# Designing a minibinder for a YdeI/OmpD-associated protein

The target is Bacteriocin-protection, YdeI or OmpD-Associated.

Target sequence: MTELGLHTVLWGSGPAAAIVLSDEQVESLGAGKAFPVSVTIGGRTARLRVARMGGKNLIGFSKAVRAELGVEIDQEVDAVIAVDTAERTVEEPPALAEALDADPALRGAFDALSYTARKEHARTVAEAKQEATRERRLARIIESLRG

Starting binder sequence: MLKLIDSFLLKDPEGNPVYVLIYETEDGRYVFHLKDANGGIPFVPEDEEYASADDALFEAIRILSE

A model of the two together, with the target as the first chain:
Amino acid sequence: MTELGLHTVLWGSGPAAAIVLSDEQVESLGAGKAFPVSVTIGGRTARLRVARMGGKNLIGFSKAVRAELGVEIDQEVDAVIAVDTAERTVEEPPALAEALDADPALRGAFDALSYTARKEHARTVAEAKQEATRERRLARIIESLRG
Amino acid sequence: MLKLIDSFLLKDPEGNPVYVLIYETEDGRYVFHLKDANGGIPFVPEDEEYASADDALFEAIRILSE
Repeated sequence: MTELGLHTVLWGSGPAAAIVLSDEQVESLGAGKAFPVSVTIGGRTARLRVARMGGKNLIGFSKAVRAELGVEIDQEVDAVIAVDTAERTVEEPPALAEALDADPALRGAFDALSYTARKEHARTVAEAKQEATRERRLARIIESLRG
Repeated sequence: MLKLIDSFLLKDPEGNPVYVLIYETEDGRYVFHLKDANGGIPFVPEDEEYASADDALFEAIRILSE
């Protein structure tokens, strides 16, 4: 909806990097002081966050995000920043859903977790490329829910 | 042994309060744990270590923002 386009430098501090936004730029986005954003650079988009750190408004770029977007520390970038208001849902992989649905106590414990915990558990199962890895990750989730 | 060096209380996209816990390993690397503030079981990323505390933190924040 509301978006901000800017030409800026991906500011580095050691092995970490960020886009720095002025207070006016953050205010123009209209979502408060800390909020999710989508950041598009060179036609690639990452879901990140505006945060206030050390008196500055920052969008932090982990090494993984920099690799995903094809950007480097201290690079000049043209970024489009938009508030990320997308509704969140957790897509449960079949193995996870079947295990949870077979045991009401597990289903209840899983559903009581935060969105982030549920999403990350589901993601680790979904990303497993080998059945043995998926089974191991699923077993760890189940054990943690029962303990 | 992990040494807790920092913690942050942030909200995920649904408003759930989640702690980001930053630890230093014995080898001078960094990891993060995510722990629901309402209680419950921490999510511990499998086999991920970072060269700096800020890189660990920024990755945790990205996960919390998705």

Every structure and outcome here is a computed prediction, and no binding has been measured.

## The helix and the loop before it

Q: In round 1, what does F43K/I63K do to the starting binder?

A: It is predicted to be strongly deleterious. Originally, binder loop residue Phe43 rests against target Glu120, His121 and Thr124, and binder helix residue Ile63 against target Glu120. With the lysines, the model cannot place the binder reliably. Nonpolar packing may matter more here than a charge complementary to the glutamate.

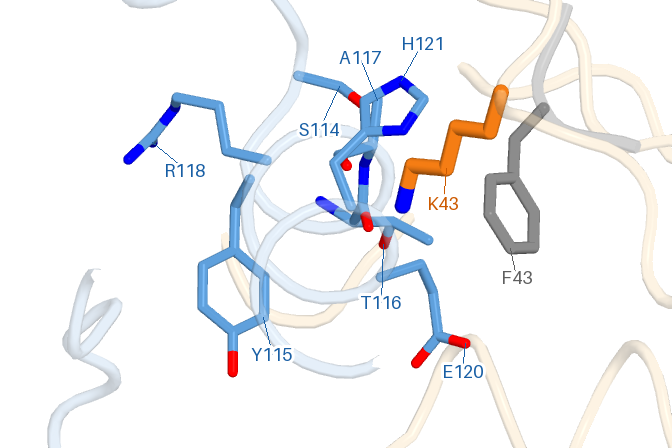
F43K overlaid on the earlier pose near target Glu120 and His121, with the old side chain gray, the new one orange and target residues blue. The close-ups each come from a single predicted structure, whose polar contacts are dashed; the text goes by what most predictions agree on, which may be fewer bonds.

Q: How does I41V/L64D fare in round 2?

A: It ranks far lower, with no dependable binding arrangement. Binder Ile41 originally touches target Ser144, and binder Leu64 meets target Thr116. Burying aspartate in place of leucine seems costlier than trimming isoleucine, but the mutations are not tested separately.

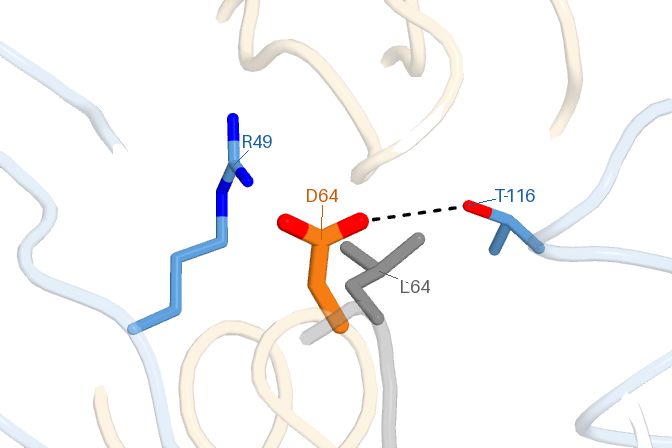
L64D beside target Arg49 and Thr116.

Q: What follows from E46A/D55N in round 3?

A: The pair is computed to be unfavorable. Alanine removes the salt bridges from binder Glu46 to target Arg136, Arg137 and Arg140. On the binder helix, Asn55 loses the aspartate's hydrogen bond to the target Lys63 backbone and only grazes target Pro15 and Ala16. Either loss could contribute.

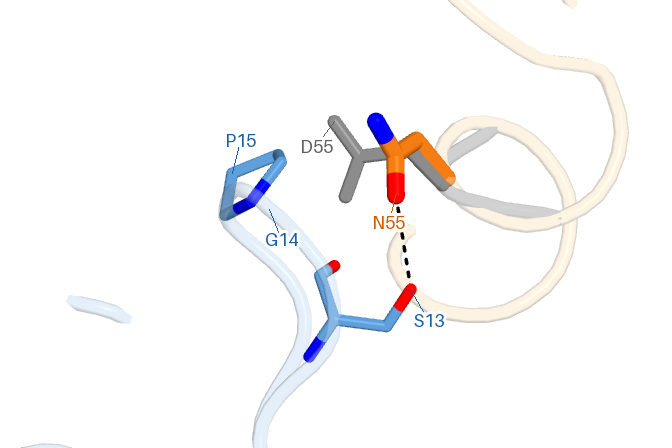
D55N near target Gly14 and Pro15, with the old binder overlaid on the new pose.

Q: What about E46T/I63T in round 4?

A: This variant is far inferior by the score, and its placement is uncertain. Threonine lacks the charge that binder Glu46 offers the target arginines, and has less nonpolar surface than binder Ile63 to lay against target Glu120.

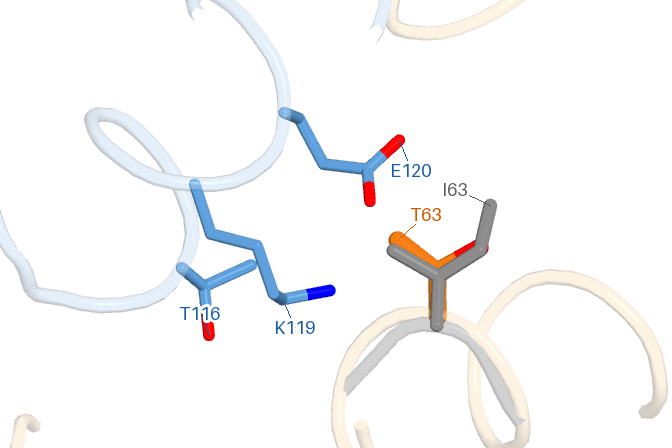
I63T overlaid on the earlier pose near target Lys119 and Glu120.

Q: How does round 5's F58W/E66V compare?

A: It is predicted to destabilize the complex severely, leaving no trustworthy pose. Binder Phe58 sits on the helix against target Ala16, Met53, Gly60, Phe61 and Ser62, where tryptophan may be too bulky. Valine also cannot reproduce the salt bridge from the binder's terminal Glu66 to target Lys119.

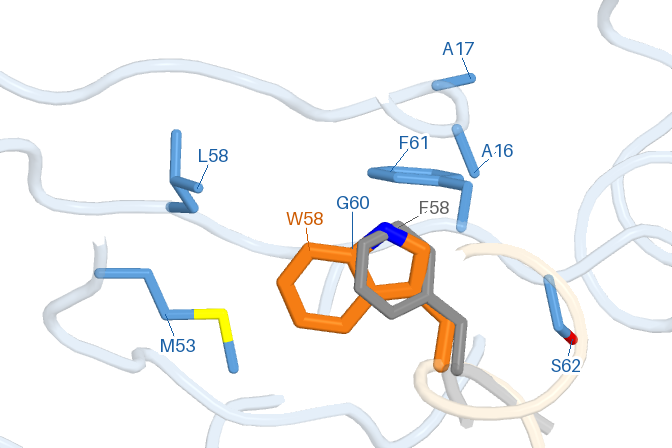
F58W among target Ala16, Met53 and Phe61.

Q: What does I41T/F58L bring in round 6?

A: It is predicted to be beneficial and becomes the parent sequence. Binder Thr41 still touches target Ser144 and adds a hydrogen bond to its backbone. Binder Leu58 keeps the phenylalanine's partners except target Met53, suggesting that a smaller hydrophobe suffices. Neither mutation can claim the gain alone.

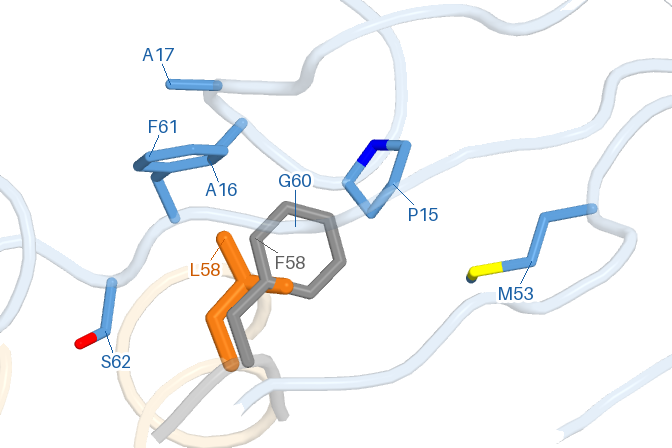
F58L among target Ala16, Gly60, Phe61 and Ser62.

## Around target Arg88, Tyr115 and Glu120

Q: Where does E14N/I63Q rank in round 7?

A: It ranks far below the parent sequence. In the loop after the binder's first strand, Asn14 retains contact with target Tyr115 and adds a hydrogen bond to the target Arg88 backbone. However, binder Gln63 loses the packing against target Glu120, and the binder shifts, parting its Glu46 from target Arg136. These losses may outweigh the new bond.

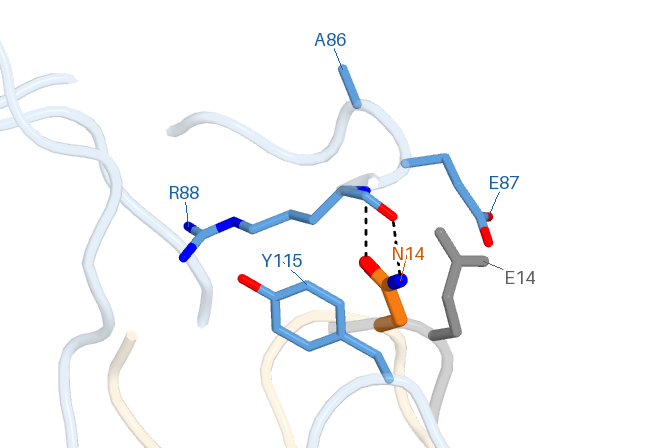
E14N near target Glu87, Arg88 and Tyr115.

Q: What is the effect of E14Y/S65D in round 8?

A: It is computed to be highly unfavorable, and no reliable complex emerges. In the parent sequence, Ser65 ends the helix against target Leu48 and hydrogen-bonds to target Arg49 and Arg88. Aspartate may fit poorly there, or the new tyrosine may crowd target Tyr115.

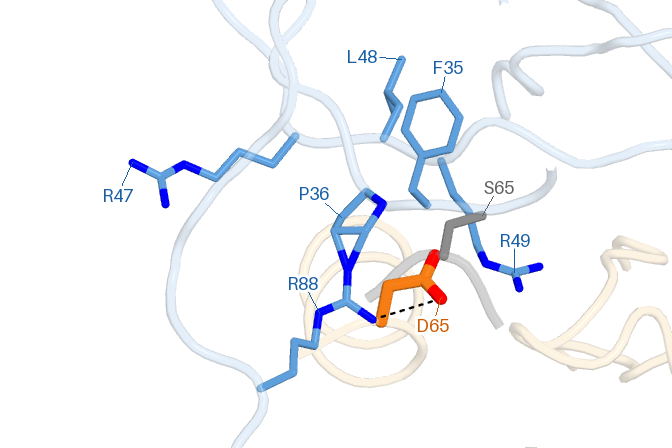
S65D near target Leu48, Arg49 and Arg88.

Q: How does M1G/E14A/V44L/I61L perform in round 9?

A: It ranks higher and is carried forward as the parent sequence. On the binder helix, Leu61 keeps contact with target Arg49 and also reaches target Met53, as binder Phe8 now does. Binder Ala14 still touches target Tyr115, while binder Gly1 and Leu44 make no lasting contact. Better hydrophobic cover of the methionine is a plausible cause, though no mutation is isolated.

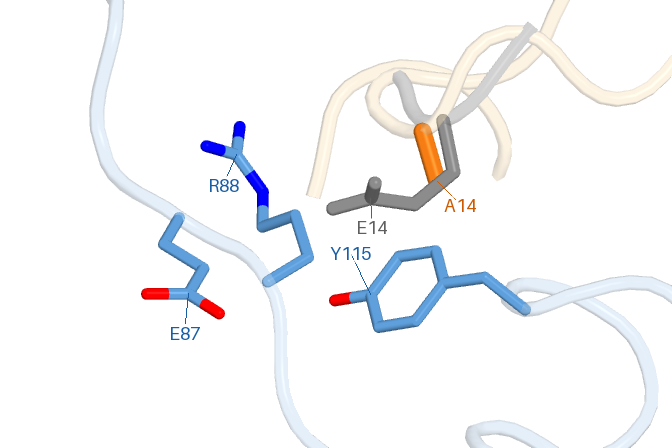
E14A near target Arg88 and Tyr115.

Q: What happens with K3R/I63R in round 10?

A: The result is inferior by the score. Binder position 3, on the first strand, engages the target in neither form. Binder Arg63 preserves isoleucine's contacts and gains a salt bridge to target Glu120, but lies near target Arg123, where repulsion may offset that attraction.

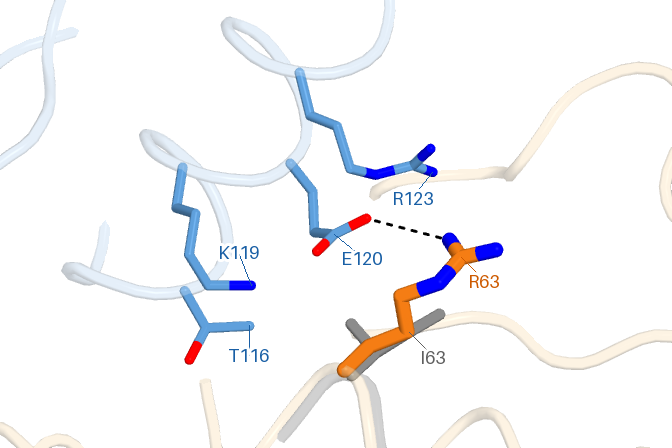
I63R near target Glu120 and Arg123.

## The helix face and neighboring strands

Q: What does K11E/L58F change in round 11?

A: It is predicted to be neutral, so the parent sequence stays. Binder residue 11 bonds to target Arg49 through its backbone, which may explain why charge reversal is tolerated. Binder Phe58 touches the same target residues as leucine, suggesting that either suits this patch.

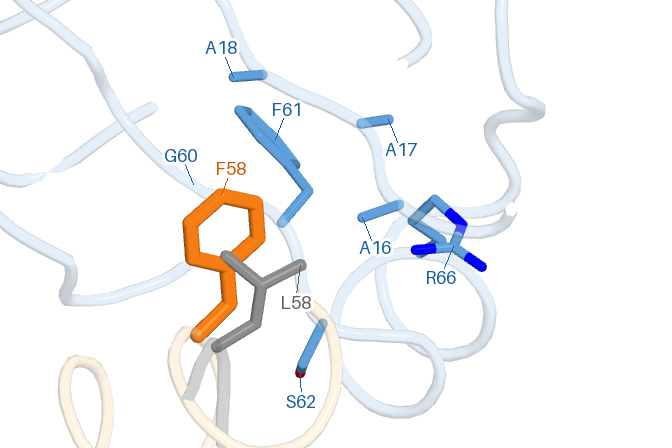
L58F among target Ala16, Gly60, Phe61 and Ser62.

Q: In round 12, how is D12E/F43I/L61E/I63L judged?

A: It is predicted to be severely deleterious, with the binder's position unresolved. Binder Asp12 normally hydrogen-bonds to target Thr116, which binder Phe43 also touches. Lengthening that aspartate could spoil its geometry, and binder Glu61 would put charge beside target Met53. The individual effects cannot be separated.

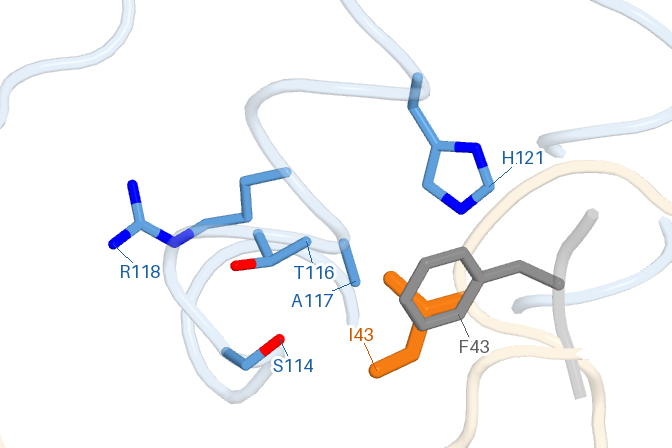
F43I overlaid on the earlier pose near target Thr116 and Ala117.

Q: What comes of L58V/E59A in round 13?

A: A large destabilization of the complex is predicted. Binder Val58 no longer reaches the patch around target Phe61, binder Ala59 loses glutamate's hydrogen bond to target Ser62, and the binder moves. Shortening these neighbors appears to loosen the middle of the helix from the target.

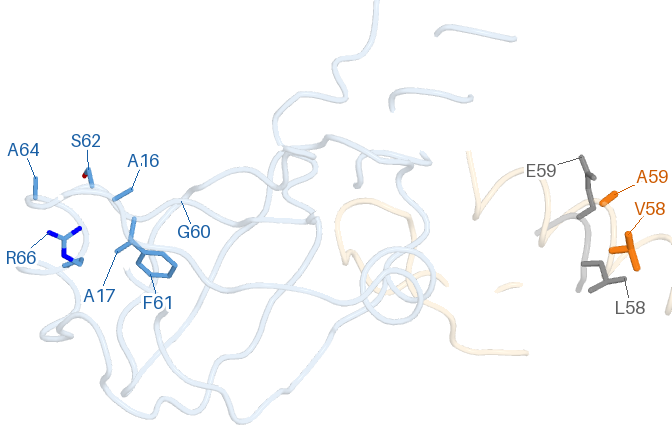
L58V/E59A near target Ala16, Phe61 and Ser62.

Q: How does L34I/L64R do in round 14?

A: It ranks much lower and yields no credible placement. In the parent sequence, Leu34 on the third strand only brushes target Thr116, whereas Leu64 rests against it. A long, charged arginine probably suits that spot poorly, although the strand mutation could also disturb the fold.

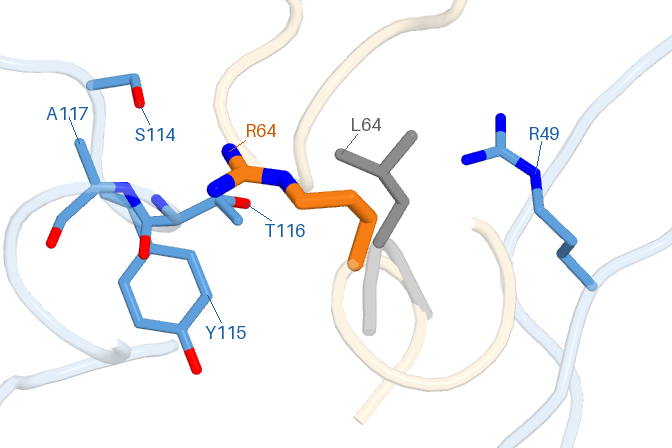
L64R overlaid on the earlier pose near target Arg49 and Thr116.

Q: And L58R/E66D in round 15?

A: This pair is computed to be very unfavorable. Binder Arg58 abandons the patch that leucine fills, consistent with a preference for nonpolar side chains there. Binder Asp66 loses the backbone hydrogen bonds to target Arg88 and Tyr115 and only skims those residues.

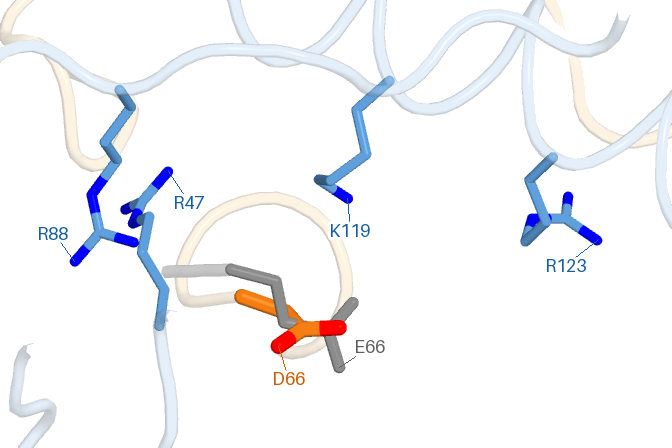
E66D near target Arg88 and Lys119.

## The first hairpin and surrounding contacts

Q: What does round 16's F8L/D12L/L34V/L64F produce?

A: The variant is markedly inferior by the score, and its bound structure is uncertain. Leucine cannot supply the side-chain hydrogen bonding of binder Asp12 to target Thr116, and binder Phe64 may crowd the same threonine. The binder also gives up the Phe8 ring that meets target Met53. Any of these could matter.

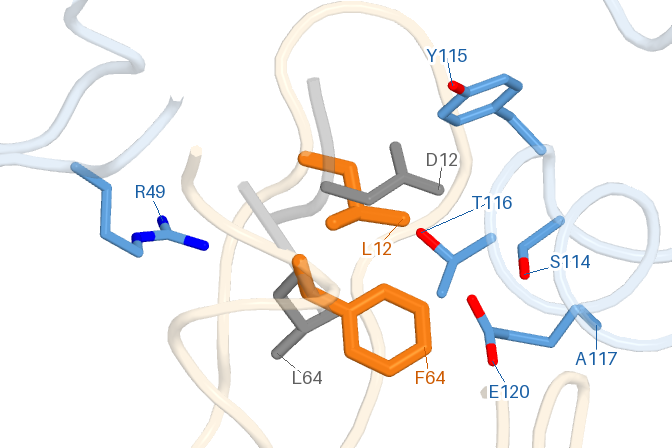
D12L/L64F overlaid on the earlier pose near target Tyr115 and Thr116.

Q: How does F8I/P13E/F43Y/E46Y turn out in round 17?

A: It is predicted to be strongly deleterious. Binder Glu13 gains a salt bridge to target Arg49 but loses proline's contact with target Tyr115. Binder Tyr43 hydrogen-bonds to target Ser114, while binder Tyr46 trades the salt bridge with target Arg137 for a hydrogen bond to target Glu120. Binder positions 8 and 61 both release target Met53. The new polar contacts apparently fail to repay the losses.

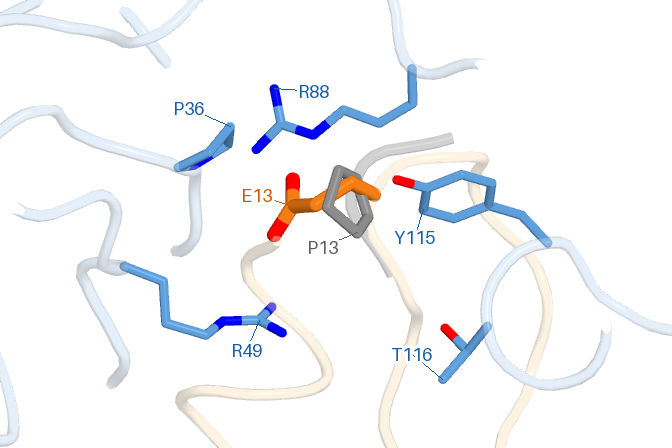
P13E near target Pro36, Arg49 and Arg88.

Q: What results from N16Y/T41K/S52T/S65E in round 18?

A: It ranks far lower. Binder Tyr16 and Glu65 still touch the target, but the hydrogen bonds that asparagine and serine make to the backbones of target Tyr115 and Leu48 disappear. Binder loop positions 41 and 52 have little contact before or after. Small polar side chains may be better shaped to reach those backbone groups.

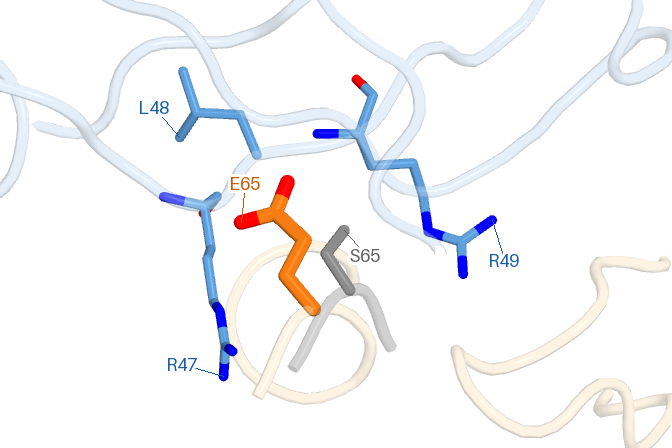
S65E beside target Arg47, Leu48 and Arg49.

## The whole interface

The best design is round 9's, which carries M1G/E14A/I41T/V44L/F58L/I61L. It ranks far higher than the starting binder, and its interface is predicted with confidence.

Final binder sequence: GLKLIDSFLLKDPAGNPVYVLIYETEDGRYVFHLKDANGGTPFLPEDEEYASADDALLEALRILSE

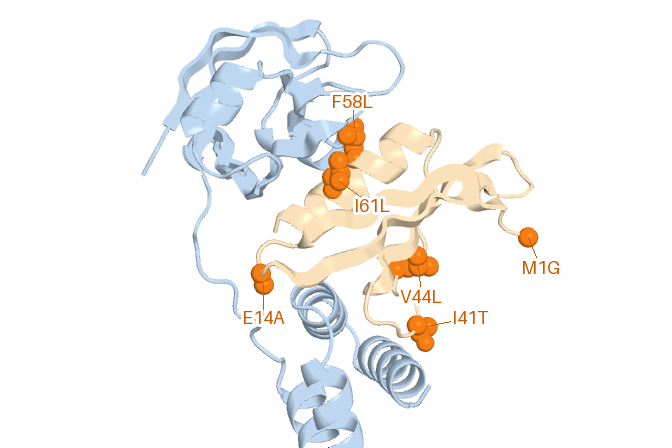
The final complex, with the target pale blue, the binder pale orange and side chains that differ from the start as orange spheres.

Because mutations come in groups, the preferences at single positions are inferences. The predictions favor a largely nonpolar helix face on the binder: leucine or phenylalanine at position 58 against target Ala16 and Gly60 to Ser62, Ile63 against target Glu120, and Leu64 against target Thr116. Binder Phe8, Leu57 and Leu61 together cover target Met53, while binder Pro13 and Phe43 lie against target Tyr115 and Thr116, respectively.

Around this packing, they favor short polar side chains on the binder: Asp12, Asn16 and Asp36 for hydrogen bonds to target Ser114 through Thr116, and Ser65 for the target Leu48 backbone. Binder Glu46 supplies a negative charge for target Arg137, and binder Glu59 a hydrogen bond to target Ser62.

The predictions disfavor designs that put charge at binder positions 58, 61 or 64, replace binder Ile63, enlarge the short hydrogen-bonding residues, or sacrifice packing for a new salt bridge.